# Mutating an antibody Fv against a cyanobacterial copper chaperone

The starting design is an antibody Fv whose heavy chain sits mainly against the helices of its target, a copper chaperone from Cyanobacteriota, while its light chain covers the neighbouring loops. Every structure and binding effect described here is predicted by computation, not measured.

Target: MSLKINVPTLADSKEAQKLTDAIATVDPTAKVEVDIESKTVTIDSSDSGKPVASEESIKQAISATGHSIKE

Starting design: VH: EVQLVESGGGLVQPGGSLRLSCAASGFTFSENIMHWVRQAPGKGLEWVGWIFALLGYTDYADSVKGRFTISADTSKNTAYLQMNSLRAEDTAVYYCARNYNNGLYWGQGTLVTVSS VL: DIQMTQSPSSLSASVGDRVTITCRASQDIFDFLAWYQQKPGKAPKLLIYSASNLASGVPSRFSGSGSGTDFTLTISSLQPEDFATYYCQQLLSMRTTFGQGTKVEIK

Residues are numbered sequentially along each chain, not by an antibody scheme. Heavy Ile33, Trp50, Phe52 and Tyr57 gather around target Ala64, while heavy Ile33 and Asn99 hydrogen-bond to target Gln60 on the same helix. Heavy Leu55 reaches across to target Ala22, Thr25 and Val26. Light Phe32 lies over target Pro8 and Ser68 to Lys70, and light Asp31 forms a salt bridge with that lysine.

## Heavy Asn32→Tyr

Heavy Asn32, in CDR-H1, hydrogen-bonds to target Glu56. Replacing it with tyrosine is predicted to be beneficial, and this variant becomes the running best. The ring rests against target Glu56 and Gln60, suggesting that broad contact with these long side chains is worth more than the original hydrogen bond.

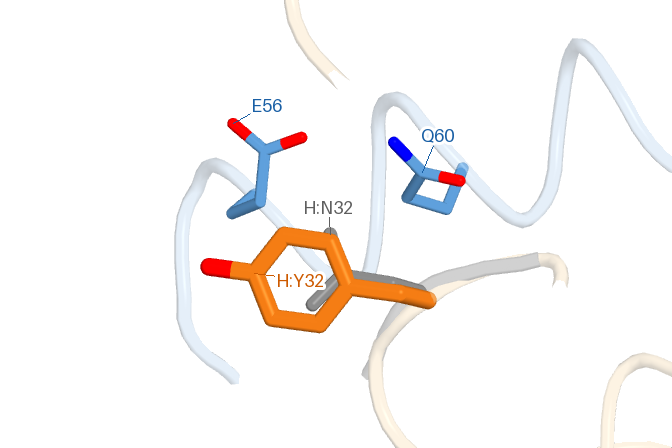
Heavy Asn32→Tyr beside target Glu56 and Gln60, with the old side chain gray, the new one orange and target residues blue. The close-ups each come from a single predicted structure, whose polar contacts are dashed; the text goes by what most predictions agree on, which may be fewer bonds.

## Heavy Glu31→Arg

In the running best, heavy Glu31 of CDR-H1 lies against target Ser57. With arginine here, predicted binding is weaker, so glutamate stays. The arginine hydrogen-bonds to the backbone of target Val26, but heavy Asn99 loses a hydrogen bond to target Gln60, and light Asp31 loses its salt bridge. Accommodating the long, positive side chain may shift the whole Fv.

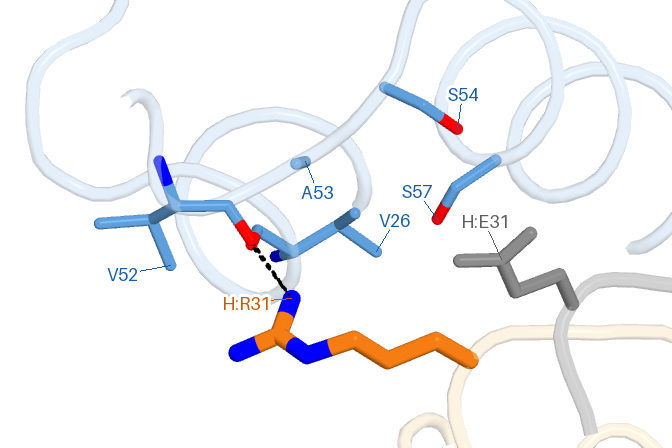
Heavy Glu31→Arg with target Val26, Ser54 and Ser57.

## Heavy Glu31→Asp and heavy Tyr100→Leu

This variant shortens heavy Glu31, beside target Ser57, and replaces heavy Tyr100 of CDR-H3, which touches target Glu56. The pair outperforms the running best in silico, and both mutations are carried forward.

Heavy Asp31 keeps the Ser57 contact and hydrogen-bonds to target Ser54. Heavy Leu100 makes no consistent contact, but heavy Asn101 now engages target Ser63 and Ile69, and heavy Ile33 settles against target Gln60. The shorter acid may fit better, or losing the ring may let CDR-H3 move closer; the two effects are not separated.

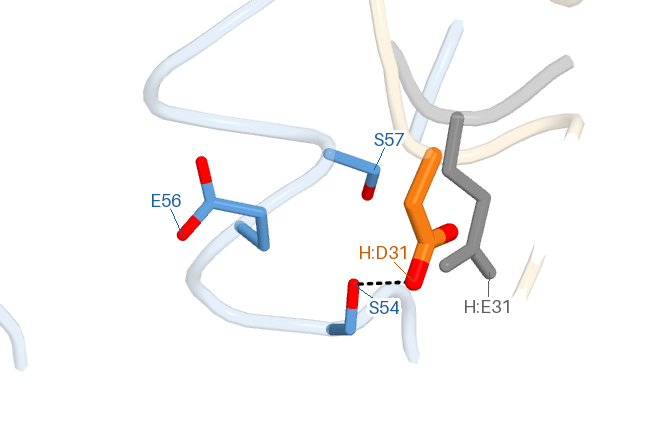
Heavy Glu31→Asp with target Ser54, Glu56 and Ser57.

## Heavy Tyr32→Asn and light Leu92→His

Heavy Tyr32, which covers target Glu56 and Gln60, reverts to asparagine. Histidine replaces light Leu92 of CDR-L3, which touches target Thr9 and makes a backbone hydrogen bond to target Ser68. Together they are predicted to impair binding severely, and neither is kept.

Light His92 adds a hydrogen bond to target Ser68 but leaves Thr9. Heavy Asn32 only grazes target Gln60, and heavy Ile33 loses target Ser63 and Ala64. Reduced packing is a likely cause, though either mutation could be responsible.

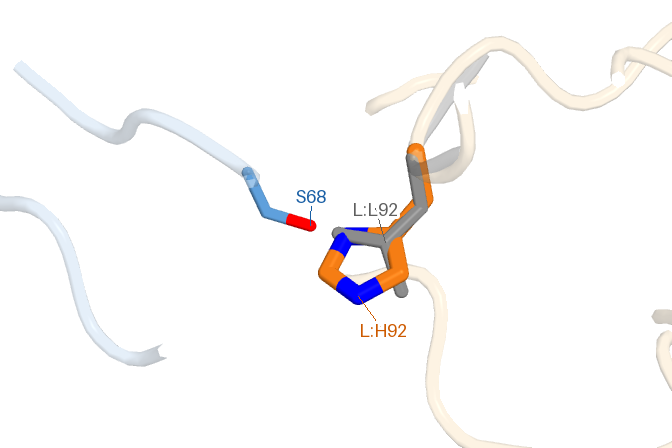
Light Leu92→His near target Ser68, with the old binder superimposed on the new pose.

## Heavy Ile33→Tyr and heavy Asn99→Val

Heavy Ile33 (CDR-H1) and Asn99 (CDR-H3) both hydrogen-bond to target Gln60, and the isoleucine also fits against target Ser63 and Ala64. The double mutation is predicted to be strongly deleterious and is dropped. The Fv cannot be placed reliably, so its new contacts are unknown. Tyrosine may crowd the helix, and valine lacks a side chain that can hydrogen-bond.

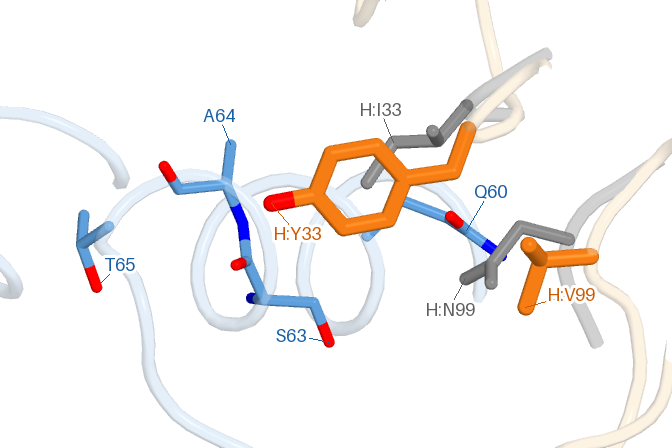
Heavy Ile33→Tyr and Asn99→Val with target Gln60, Ser63 and Ala64.

## Heavy Asp31→Asn

Heavy Asp31 hydrogen-bonds to target Ser54 and touches Ser57. Its neutral counterpart underperforms in silico, so aspartate remains. Asparagine only brushes target Ala53, Glu56, Ser57 and Gln60, and heavy Ile33 loses its packing against Gln60. Since size hardly changes, the charged carboxylate probably matters, perhaps as a better acceptor for the serine's hydrogen bond.

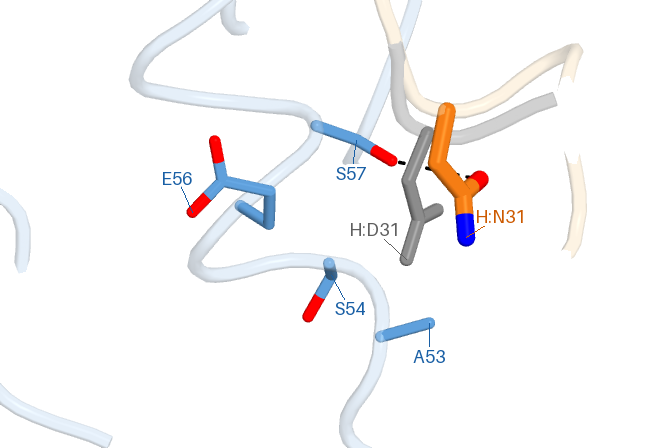
Heavy Asp31→Asn with target Ala53, Ser54, Glu56 and Ser57.

## Heavy Tyr57→Lys

Heavy Tyr57, in CDR-H2, leans on target Ala64. Lysine is predicted to be neutral, and the running best is unchanged. It hydrogen-bonds to the backbone of the same alanine, which may offset the lost ring contact.

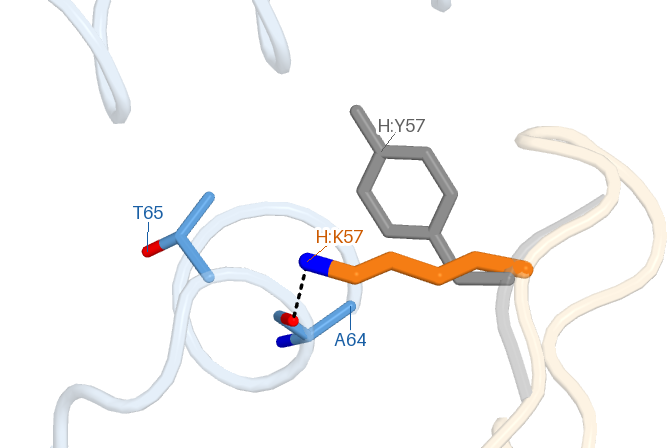
Heavy Tyr57→Lys beside target Ala64 and Thr65.

## Heavy Tyr32→Glu

Glutamate replaces the heavy Tyr32 ring that lies over target Glu56 and Gln60. Predicted binding is much weaker, and tyrosine is retained. The new side chain scarcely reaches target Gln60, heavy Asn101 loses target Ser63 and Ile69, and heavy Asp31 switches its hydrogen bond from target Ser54 to Ser57. Losing the ring probably loosens the fit, and repulsion from target Glu56 may add to the cost.

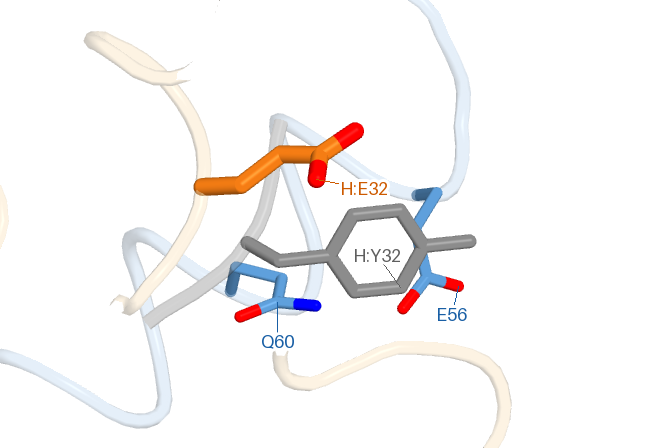
Heavy Tyr32→Glu with target Glu56 and Gln60.

## Heavy Phe52→Leu

Heavy Phe52, in CDR-H2, spans target Gln60, Ala61 and Ala64. The leucine variant underperforms by a wide margin in silico and is set aside. Leucine reaches only Gln60, while heavy Ile33 stops packing against that residue and heavy Tyr57 loses target Ala64. The small alanines likely leave a shallow surface that a broad ring covers better than a branched side chain.

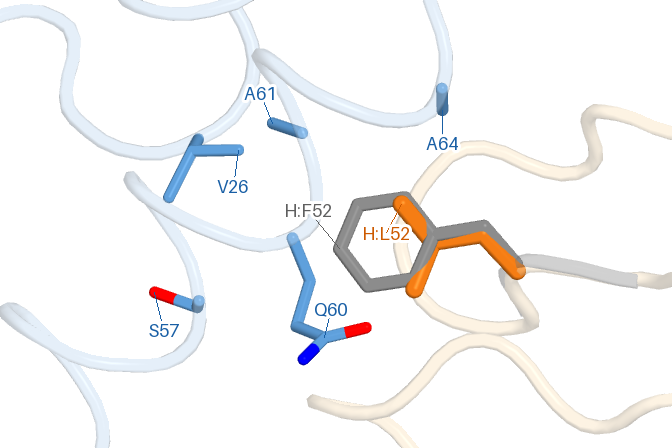
Heavy Phe52→Leu with target Gln60, Ala61 and Ala64.

## Heavy Leu54→Ile

Heavy Leu54, also in CDR-H2, contacts target Val26. Isoleucine leaves predicted binding about the same and is not adopted. It meets the same valine, so this hydrophobic contact seems insensitive to where the side chain branches.

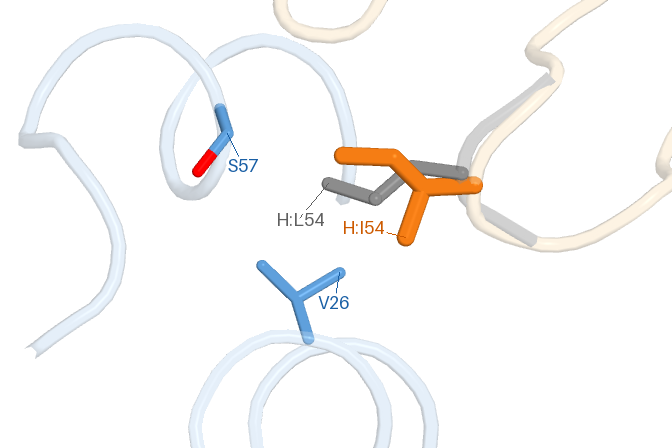
Heavy Leu54→Ile near target Val26 and Ser57.

## Heavy Trp50→Ile

Heavy Trp50 of CDR-H2 sits against target Ala64. Isoleucine is predicted to be highly deleterious, so tryptophan stays. No dependable model of the complex emerges to explain the loss. The large indole may both cover the alanine and brace the surrounding binder loops.

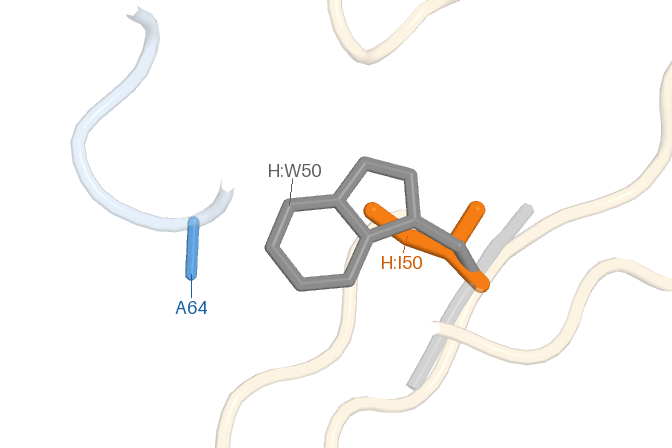
Heavy Trp50→Ile with target Ala64.

## Heavy Asn99→Ser

Heavy Asn99 holds target Gln60 through backbone and side-chain hydrogen bonds. Serine is predicted to impair binding and is not kept. Only the backbone bond survives, probably because serine is too short. Heavy Asn102 gains a bond to the backbone of target Ile69, but heavy Asp31 and Asn101 lose theirs to target Ser54 and Ser63, respectively.

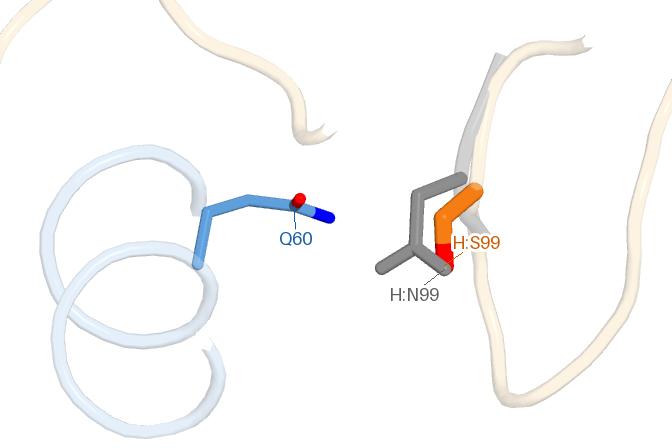
Heavy Asn99→Ser beside target Gln60.

## Heavy Leu55→Ile

Heavy Leu55 of CDR-H2 bridges target Thr25, Val26 and Ala61. The isoleucine variant performs on a par with the running best in silico, and leucine remains. Isoleucine keeps Thr25 and Val26 but misses Ala61, and heavy Tyr32 slips off target Gln60. These losses appear tolerable, for reasons the contacts do not reveal.

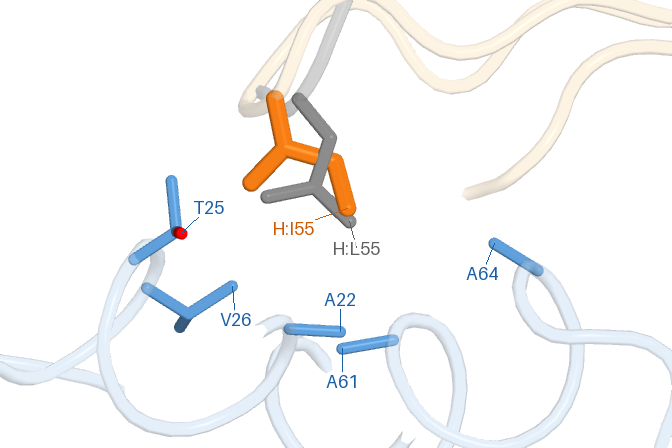
Heavy Leu55→Ile with target Thr25, Val26 and Ala61.

## Heavy Phe52→Leu and heavy Leu55→Phe

Heavy Phe52, over target Gln60, Ala61 and Ala64, trades side chains with heavy Leu55, over target Thr25, Val26 and Ala61. The swap greatly weakens predicted binding and is discarded. How this variant sits is uncertain. Heavy Phe52→Leu is already costly alone, and a ring at heavy position 55 evidently does not rescue it.

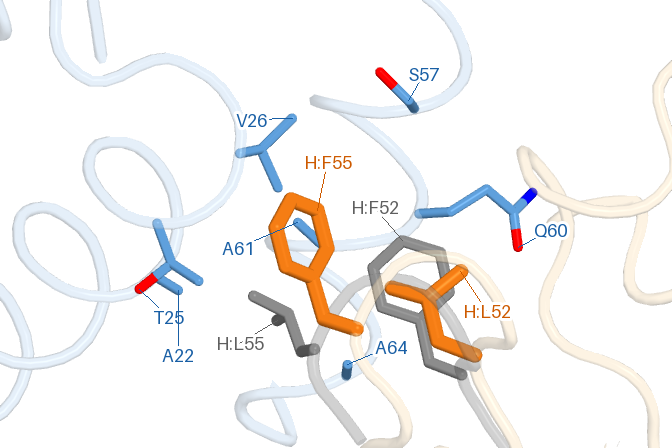
Heavy Phe52→Leu and Leu55→Phe with target Thr25, Val26, Gln60, Ala61 and Ala64.

## Heavy Phe52→Gly and light Leu91→Glu

Glycine removes the heavy Phe52 ring from target Gln60, Ala61 and Ala64, while glutamate replaces light Leu91 of CDR-L3, which just skims target Ser68. The combination is predicted to impair binding sharply, and neither mutation is retained. The modelled placement is too uncertain to give contacts. Given the leucine result at heavy position 52, losing the ring could suffice, leaving the effect of the new charge unknown.

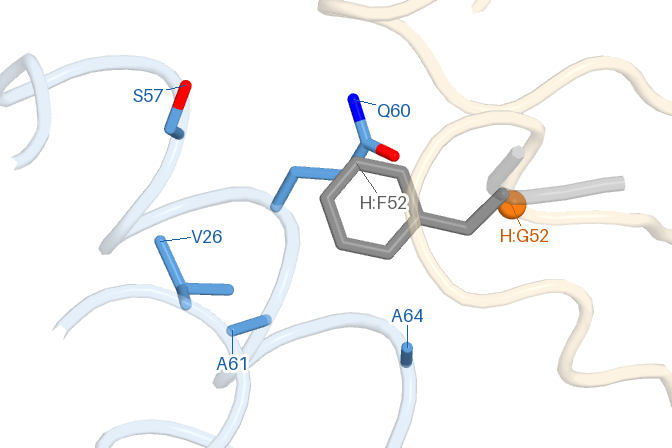
Heavy Phe52→Gly with target Gln60, Ala61 and Ala64.

## Light Phe30→Leu

Light Phe30, in CDR-L1, has no lasting contact with the target. Leucine is predicted to improve binding and joins the running best. It makes only a glancing contact with target Pro8, too little to explain the gain. The smaller side chain may help its loop settle.

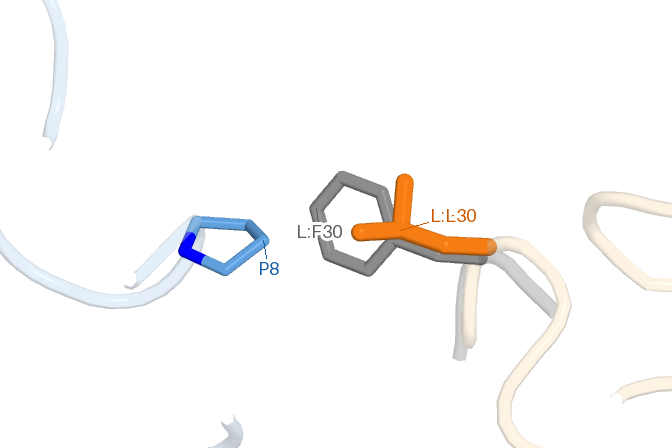
Light Phe30→Leu near target Pro8.

## The resulting design

The best design overall carries heavy Glu31→Asp, Asn32→Tyr and Tyr100→Leu, together with light Phe30→Leu. Its predicted binding is much stronger than that of the starting design, and its interface is modelled with confidence.

Final design: VH: EVQLVESGGGLVQPGGSLRLSCAASGFTFSDYIMHWVRQAPGKGLEWVGWIFALLGYTDYADSVKGRFTISADTSKNTAYLQMNSLRAEDTAVYYCARNLNNGLYWGQGTLVTVSS VL: DIQMTQSPSSLSASVGDRVTITCRASQDILDFLAWYQQKPGKAPKLLIYSASNLASGVPSRFSGSGSGTDFTLTISSLQPEDFATYYCQQLLSMRTTFGQGTKVEIK

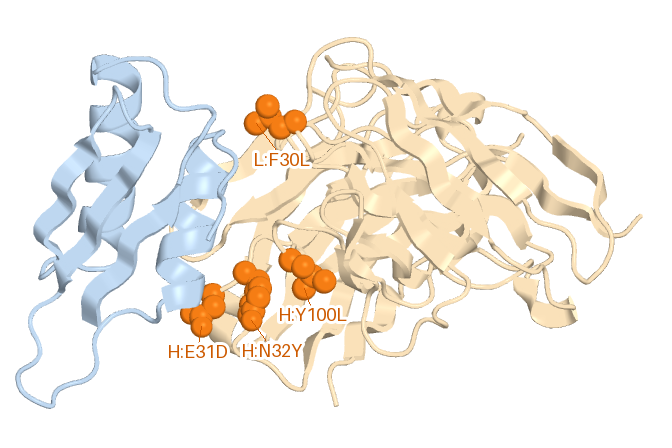
The whole final complex, with the target pale blue, the binder pale orange and side chains that differ from the start as orange spheres.

## What this target wants from a binder

The predictions favor aromatic cover over the target helix from Glu56 to Ala64: tyrosine at heavy 32, tryptophan at heavy 50 and phenylalanine at heavy 52, with heavy Ile33 alongside. They also favor well-placed polar groups, namely aspartate at heavy 31 for target Ser54 and asparagine at heavy 99 for target Gln60. Heavy Asn101 and light Asp31, Phe32 and Leu92 extend the modelled interface onto the target loops, although none is mutated alone.

Heavy 54 and 55 accept either leucine or isoleucine against target Val26, and heavy 57 accepts lysine. Rings are not favored everywhere: leucine does better at light 30, and it is part of an improved pair at heavy 100.

The changes to avoid are replacing the central rings with smaller side chains, neutralizing or reversing the charge at heavy 31, shortening heavy 99, and combining a bulkier heavy 33 with a nonpolar heavy 99. A new hydrogen bond is not enough reason to keep a mutation, since several variants gain one while losing established contacts and are predicted to bind more weakly.